Interviewer: How does the starting design sit on its target, a hemerythrin HHE cation binding domain-containing protein from Micromonospora?

The target sequence is: MVTSPIQQPTTVLGRALAASGEPRWRERLIVHLGPVRQGFTEHVRITEGPAGRYADLLRTAPRLHRGVRLLVDEHAAIVAALAALQHAVGSSAVSAEEVREQAGNLLRALDRHRRRGADLLWEAYQADLGGGD

The starting antibody Fv is: VH: EVQLVESGGGLVQPGGSLRLSCAASGFTLRFEDINWVRQAPGKGLEWVSWIINIGGITYYADSVKGRFTISRDNAKNSLSLQMNSLRDEDTAVYYCARDPDEDNPFSIDVWGQGTTVTVSS VL: DIQMTQSPSSVSASVGDRVTITCRASQGVGNDLAWYQQKPGKAPKFLIYAASSLESGVPSRFSGSGSGTDFTLTISSLQPEDFATYYCLQYRKDGLTFGGGTKVEIK

A model of the two together, with the target as the first chain:
């Protein structure tokens, strides 16, 4: 299976979020948010870049075009959410409750994206049952 | 009214290059999937390349891979097809065609009028 | 690579005739097959997706059937505007592949 550059950083971020009652929690969250942003940037490059995974997927299985569009739309949304969370964590004007909510929403979006990506790869390479081939 | 217009065709010698344009009116090309399809004189249709404009994902038929490249010109609401190392078998009418975003893939229903490329010694 | 073979390569028919065109894939393509119509000097026009689903605005005299490797386009009662060349397109796997075309000519 393909190794995800966001899986470990996302798990670490989730643990940091669970500790949100501790002193200096927001500073620790910032430290863990960086690797998630970096990992997601690399994920986008691997998938959408020239000769990337999505181009190869569509060459192999053009029928999955709509699934790929969904994942690309999610990339843009997640990049925006990562930037917004990084700003919010560093701003004293944003409450701890709002930071927790944004971080939780981001983690759910990352998990959903991971699952949808895995399902699409399964359809393309391992579960091609259309037409009985 | 929704339209696609190809341009840039012409006569070129084998090994040469041409750059085709596909300009859209009546819709924003940037959000649409575009195919290039060609038809050699007296022959059938051949799919050439495809771009998912959101994300800039491109794919090419094996016959043109490495020689043809799609690029975008968002300011002009257009796409270009750069064709290098042209061969006699690349002689064709080239169409750009929109694949609507909505309900079914490869329902390519908005086509340009075509532009003719002739590769001849 | 998937090869798409259409037959016949041409057919002569009269207005009102039932015309049947076939398309065979070298490998199974499920229902991921489209049909296009092209008139002389014009760009192609999309007719059918998913083997049997008519595009909006396509007359009901057109129908598609089949799955896997064998597909059929039927025109139940040929009209003067239906004289054209018809192409199948597979979009299942290994790129996009058109069939060689079937020309429907006036008898």
């Amino acid at each position: 299976m393909v190794t995800s550059p966001i899986q470990q950083p996302t798990t670490v971020l989730g643990r940091a979020l669970a500790a949100s009652g501790e002193p200096r929690w927001r500073e620790r969250l910032i430290v863990h948010l960086g690797p998630v942003r970096q990992g997601f940037t690399e994920h986008v490059r691997i998938t959408e870049g020239p000769a990337g995974r999505y181009a190869d997927l569509l060459r192999t299985a053009p029928r999955l075009h709509r699934g790929v569009r969904l994942l690309v739309d999610e990339h843009a949304a997640i990049v925006a959410a990562l930037a917004a969370l990084q700003h919010a964590v560093g701003s004293s004007a944003v409450s701890a409750e709002e930071v927790r909510e944004q971080a939780g929403n981001l983690l759910r979006a990352l998990d959903r994206h991971r699952r949808r990506g895995a399902d699409l790869l399964w359809e393309a390479y391992q579960a091609d049952l259309g037409g009985g081939d | 009214e929704v339209q696609l217009v190809e341009s840039g065709g012409g006569l070129v010698q084998p090994g040469g290059s041409l750059r085709l344009s596909c300009a859209a009116s009546g819709f924003t090309l940037r959000f649409e999937d575009i195919n290039w399809v060609r038809q050699a004189p007296g022959k059938g249709l051949e799919w050439v390349s495809w771009i998912i404009n959101i994300g800039g994902i491109t794919y090419y038929a094996d016959s043109v891979k490495g020689r043809f490249t799609i690029s975008r010109d968002n300011a002009k609401n257009s796409l270009s097809l750069q064709m290098n190392s042209l061969r006699d078998e690349d002689t064709a009418v080239y169409y750009c065609a929109r694949d609507p975003d909505e309900d079914n893939p490869f329902s390519i229903d908005v086509w340009g009028q075509g532009t003719t490329v002739t590769v001849s010694s | 690579d998937i090869q798409m073979t259409q037959s016949p390569s041409s057919v002569s028919a009269s207005v009102g005739d039932r015309v049947t065109i076939t398309c065979r894939a070298s490998q199974g393509v499920g229902n991921d097959l489209a049909w296009y119509q092209q008139k002389p000097g014009k760009a192609p026009k999309f007719l059918i997706y998913a083997a049997s689903s008519l595009e909006s605005g396509v007359p009901s005299r057109f129908s598609g059937s089949g799955s896997g490797t064998d597909f059929t386009l039927t025109i139940s009662s040929l009209q003067p505007e239906d004289f054209a060349t018809y192409y199948c397109l597979q979009y299942r796997k290994d790129g996009l592949t058109f069939g060689g075309g079937t020309k429907v000519e006036i008898k």

Designer: Every structure and binding verdict here comes from computation, not experiment. Numbering is sequential along each chain. H: and L: mark the heavy and light chains, and target residues have no prefix.

The antibody covers an arginine-rich patch of helix and loop. H:D33 and H:D101 form salt bridges with R69, while H:W50 and H:F106 rest against H65. CDR-L3 makes backbone hydrogen bonds with R59, T60 and R63.

Interviewer: What happens with P to S at position H:105 and R to K at position L:92?

Designer: The mutant is predicted to bind worse than the start. H:P105 in CDR-H3 only grazes H65 and R66, while L:R92 in CDR-L3 lies against R63 despite their shared charge. Losing proline may loosen the loop, but no reliable pose emerges to show this.

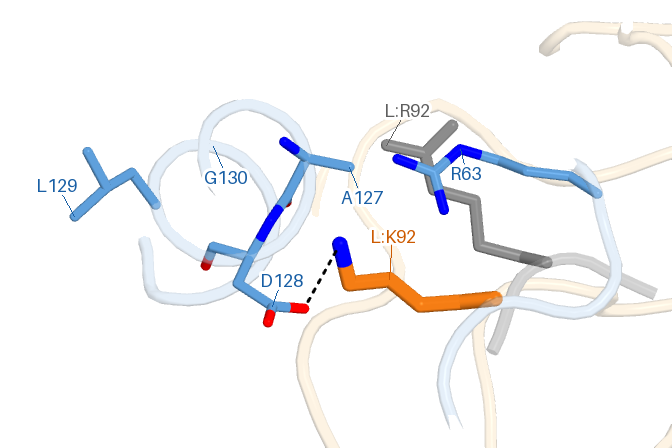
R to K at position L:92 near R63 and A127, with the old side chain gray, the new one orange and target residues blue. Dashes in these pictures mark polar contacts in a single prediction; the discussion ignores those that don't recur across predictions.

Interviewer: And I to R at position H:57, Y to L at H:59 and G to H at L:30?

Designer: They come out behind the start in the prediction. In CDR-H2, H:I57 ordinarily covers Y54 and A55, and H:Y59 leans on R59; L:G30 has no stable contact. The mutant's placement is uncertain, so disrupted packing is only an inference.

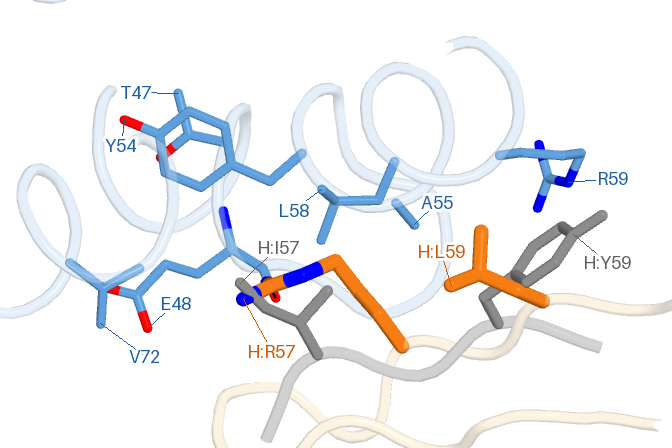
I to R at position H:57 and Y to L at H:59, near Y54, A55 and R59.

Interviewer: What about I to T at position H:52 with G to E at L:95?

Designer: That is expected to hurt relative to the start. H:I52 brushes H65, V68 and R69, and L:G95 bonds backbone to backbone with R59. Glutamate may fit that turn less easily than glycine, though the new contacts are unresolved.

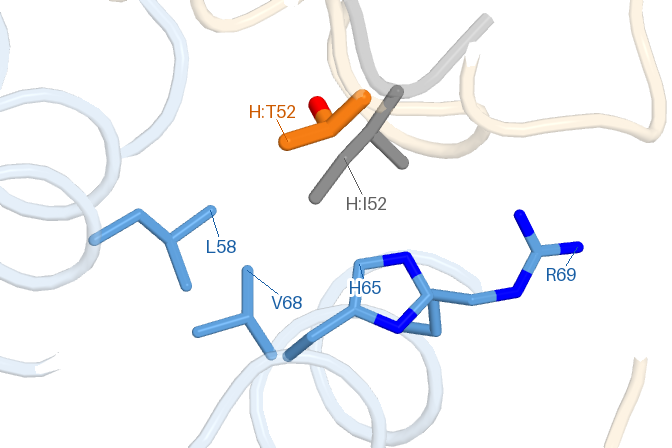
I to T at position H:52, overlaid on the earlier pose near H65, V68 and R69.

Interviewer: Y to D at position L:91 with K to Y at L:93?

Designer: Against the start, this is computed to be unfavorable. L:Y91 makes a backbone bond with R63, and L:K93 skims the target loop around P62. Without a dependable pose, neither mutation can be singled out.

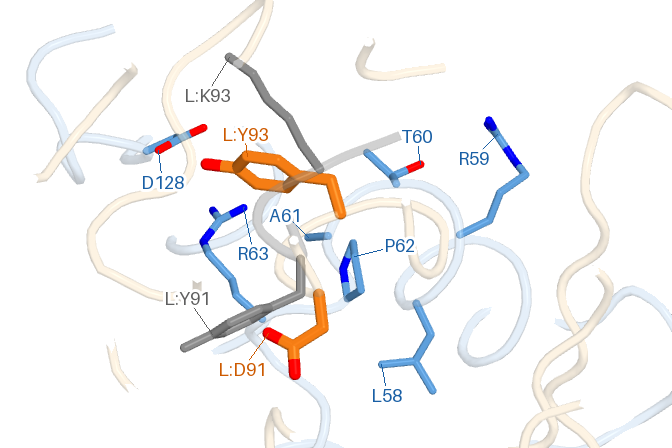
Y to D at position L:91 and K to Y at L:93, overlaid on the earlier pose near P62 and R63.

Interviewer: How about P to G at position H:100, R to S at L:92 and K to S at L:93?

Designer: Predicted binding is worse, so the start remains the best design so far. The mutations remove positive charge near R63, and H:P100 has no lasting contact to lose. Those contacts don't explain the result, and the new ones are uncertain.

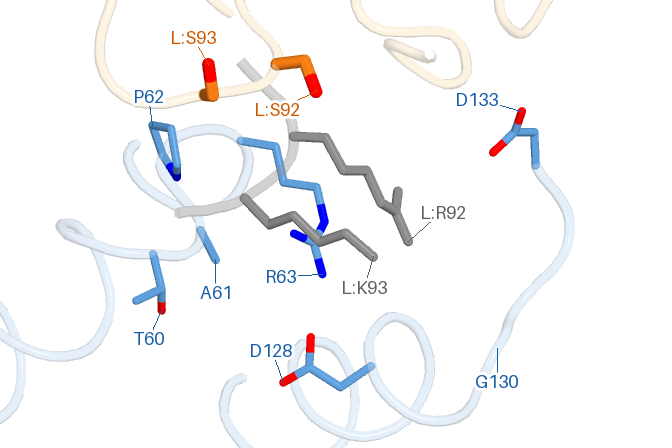
R to S at position L:92 and K to S at L:93, near P62 and R63.

Interviewer: And G to S at position H:56 with D to E at H:99?

Designer: This mutant is predicted to bind far better and becomes the best design so far. Neither original residue holds a steady contact. Now H:S56 in CDR-H2 touches and hydrogen-bonds to E48, and H:E99 in CDR-H3 hydrogen-bonds to H65. H:N53 also gains a hydrogen bond and packing with R69, and H:I54 meets V72. Serine's hydroxyl and glutamate's extra carbon plausibly bridge gaps, but their contributions can't be separated. Both carry forward.

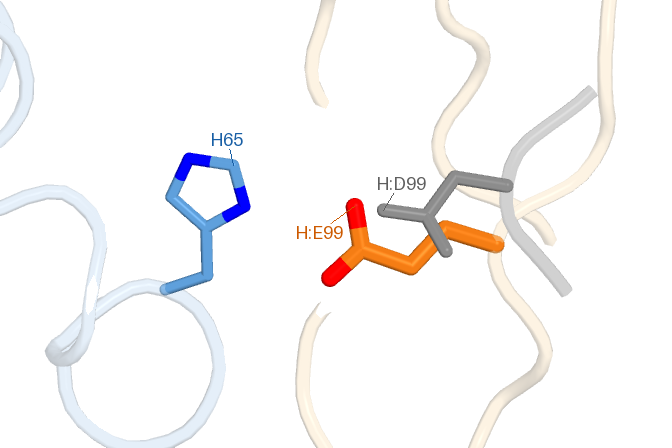
D to E at position H:99, beside H65.

Interviewer: From there, what about E to Q at position H:99 and Y to D at L:91?

Designer: The pair falls far behind in the prediction. It removes the charge from a partner of H65 and the aromatic ring from a residue now nestled against R63. Either could matter, and the mutant cannot be placed reliably.

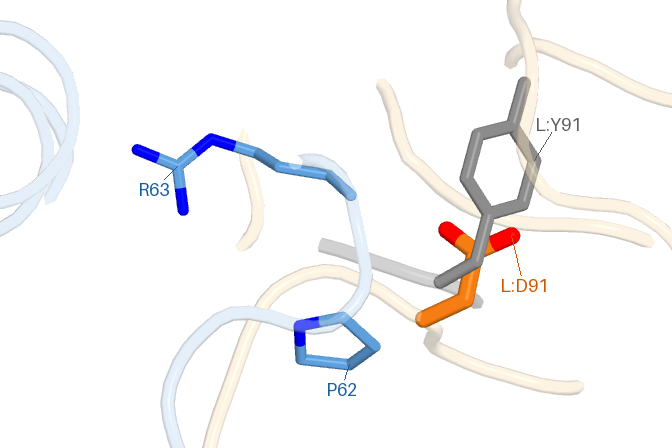
Y to D at position L:91, beside P62 and R63.

Interviewer: I to Y at position H:57, G to W at L:30 and Y to I at L:91?

Designer: These are expected to hurt greatly. In the best design so far, H:I57 fits against E48, Y54 and A55, L:Y91 meets R63, and L:G30 has no regular partner. Crowding or lost packing is plausible, but there is no trustworthy pose to check.

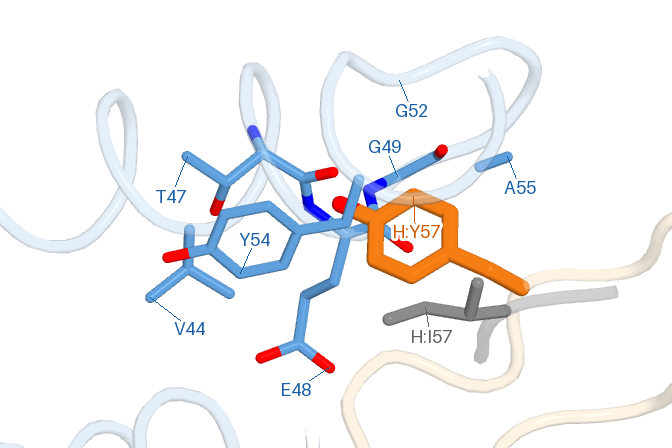
I to Y at position H:57, overlaid on the earlier pose near E48, Y54 and A55.

Interviewer: What of N to Q at position H:53, E to R at H:99 and E to T at H:102?

Designer: That set is computed to be strongly unfavorable. The original residues hydrogen-bond to R69, H65 and R66 respectively, the last through backbone. The new geometry is unclear, but losing two acids and adding an arginine probably suits this positive patch poorly.

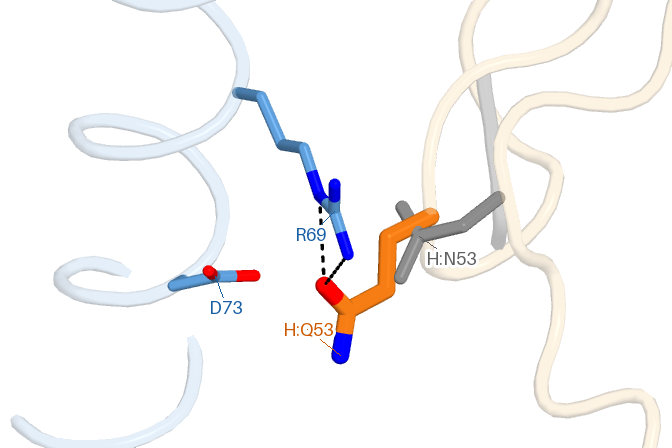
N to Q at position H:53, near R69 and D73.

Interviewer: And D to Y at position H:33 alone?

Designer: It is predicted to bind far worse than the best design so far. This CDR-H1 aspartate forms a salt bridge with R69, whereas tyrosine merely lies against it. H:I52 loses its packing with V72, H:N53 its packing with R69, and H:Y59 its hydrogen bond to H65. A new bond from L:R92 to the A127 backbone apparently cannot compensate. A small acid seems to suit this spot.

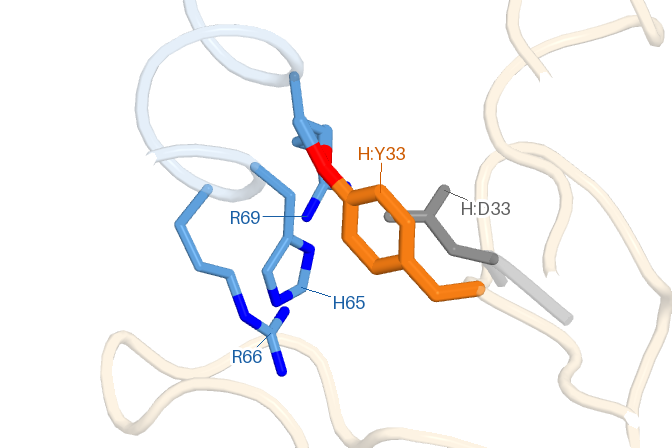
D to Y at position H:33, near H65, R66 and R69.

Interviewer: D to G at position L:32 with K to V at L:93?

Designer: The prediction puts that far behind. L:D32 in CDR-L1 normally sits against R63, while L:K93 only skirts T60 to P62. Removing an acid beside arginine may be costly, though the mutant's pose is unsettled.

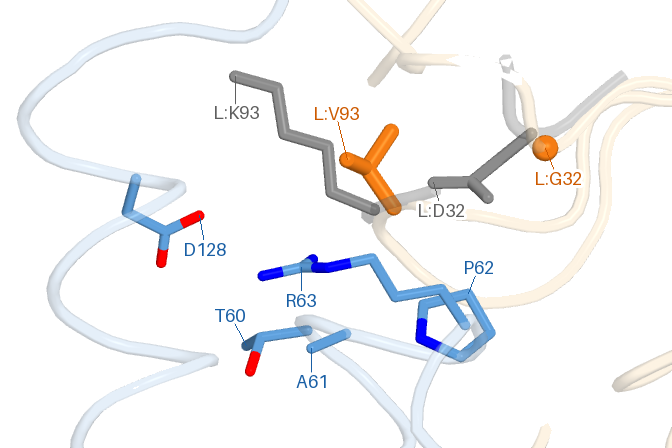
D to G at position L:32 and K to V at L:93, overlaid on the earlier pose near P62 and R63.

Interviewer: What does Y to R at position L:91 do?

Designer: It is expected to hurt badly. Arginine keeps the backbone bond with R63 but packs against P62 instead. H:Y59 loses its hold on H65, and H:E102 its bond to R66. So the side chain matters, perhaps because tyrosine offers R63 a broad, uncharged face. That would also fit the aspartate and isoleucine mutants.

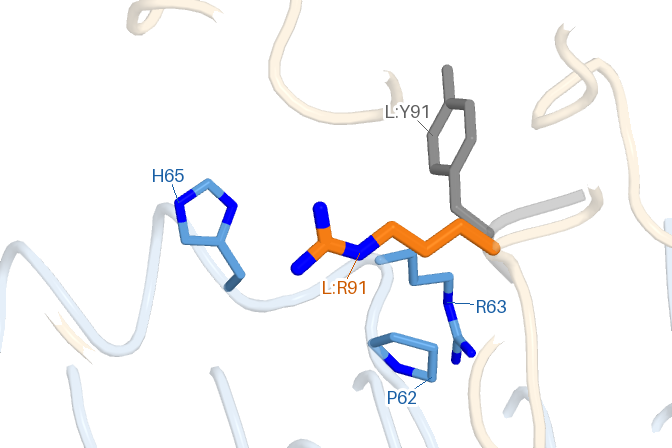
Y to R at position L:91, near P62, R63 and H65.

Interviewer: And I to Y at position H:52, G to Y at L:28 and D to Q at L:32?

Designer: Together they are computed to be highly unfavorable. In the best design so far, H:I52 tucks against R69 and V72, L:D32 meets R63, and L:G28 has no consistent contact. A ring at H:52 might crowd the helix, but the modelled placement is too doubtful to say.

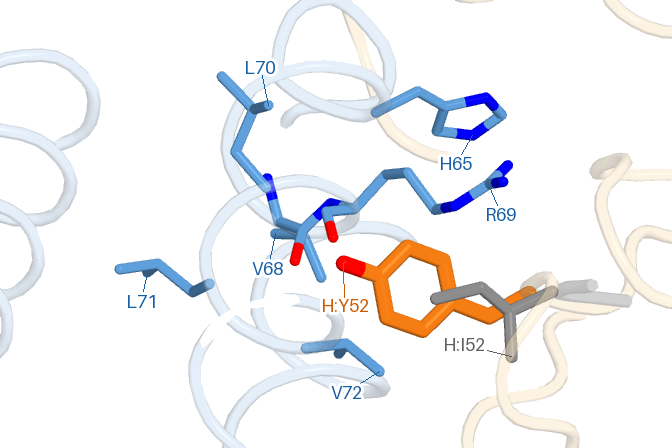
I to Y at position H:52, overlaid on the earlier pose near R69 and V72.

Interviewer: How about G to S at position L:30?

Designer: That is expected to help, and it joins the best design so far. Glycine has no steady contact, and serine just brushes G132 and D133, which hardly explains the gain. Histidine and tryptophan here come with other mutations, so they offer no clean comparison.

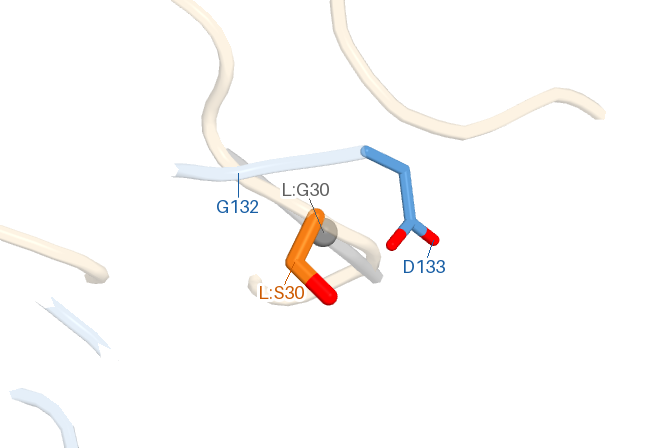
G to S at position L:30, near G132 and D133.

Interviewer: R to S at position L:92, K to R at L:93 and L to M at L:96?

Designer: This mutant comes out ahead of the best design so far in the prediction, and all three mutations stay. L:S92 keeps the backbone bond to R63 without putting a positive charge beside it. L:R93 turns glancing contacts into a hydrogen bond with the A127 backbone, and L:M96 extends leucine's packing on P62 to include H65. R66 gains packing from H:P105 but loses its bond with H:E102. Less repulsion may contribute, yet L:S92 also appears in an unfavorable mutant, so the credit belongs to the combination.

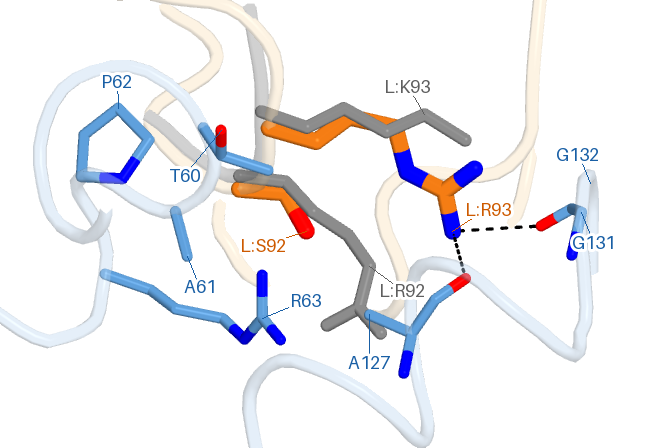
R to S at position L:92 and K to R at L:93, near R63 and A127.

Interviewer: Which design is best overall?

Designer: The one combining H:S56, H:E99, L:S30, L:S92, L:R93 and L:M96. It has a confidently modelled interface and is predicted to bind far better than the start.

Its sequence is: VH: EVQLVESGGGLVQPGGSLRLSCAASGFTLRFEDINWVRQAPGKGLEWVSWIINIGSITYYADSVKGRFTISRDNAKNSLSLQMNSLRDEDTAVYYCAREPDEDNPFSIDVWGQGTTVTVSS VL: DIQMTQSPSSVSASVGDRVTITCRASQGVSNDLAWYQQKPGKAPKFLIYAASSLESGVPSRFSGSGSGTDFTLTISSLQPEDFATYYCLQYSRDGMTFGGGTKVEIK

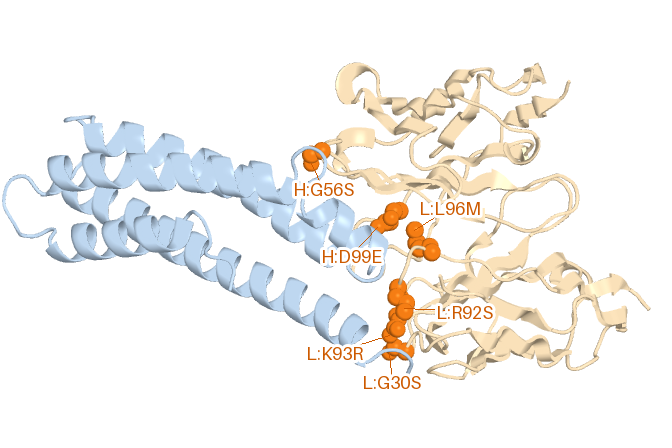
The whole final complex, with the target pale blue, the binder pale orange and side chains that differ from the start as orange spheres.

Interviewer: So what does this target want from a binder?

Designer: The predictions favor acids facing its arginines: H:D33 at R69, H:D101 at R66 and framework H:D62 at R59. Around H65, they favor aromatic packing from H:W50, H:Y59 and H:F106, with a hydrogen bond from H:E99. CDR-H2 isoleucines cover Y54, A55 and V72, while the CDR-L3 backbone holds R59, T60 and R63.

Single mutations support aspartate at H:33, tyrosine at L:91 and serine at L:30. The hydroxyl at H:56, the longer acid at H:99 and the serine, arginine and methionine in CDR-L3 are supported only in groups. The predictions argue against trading the H:33 salt bridge for bulk or putting arginine at L:91, and, more tentatively, against stripping acids from the interface.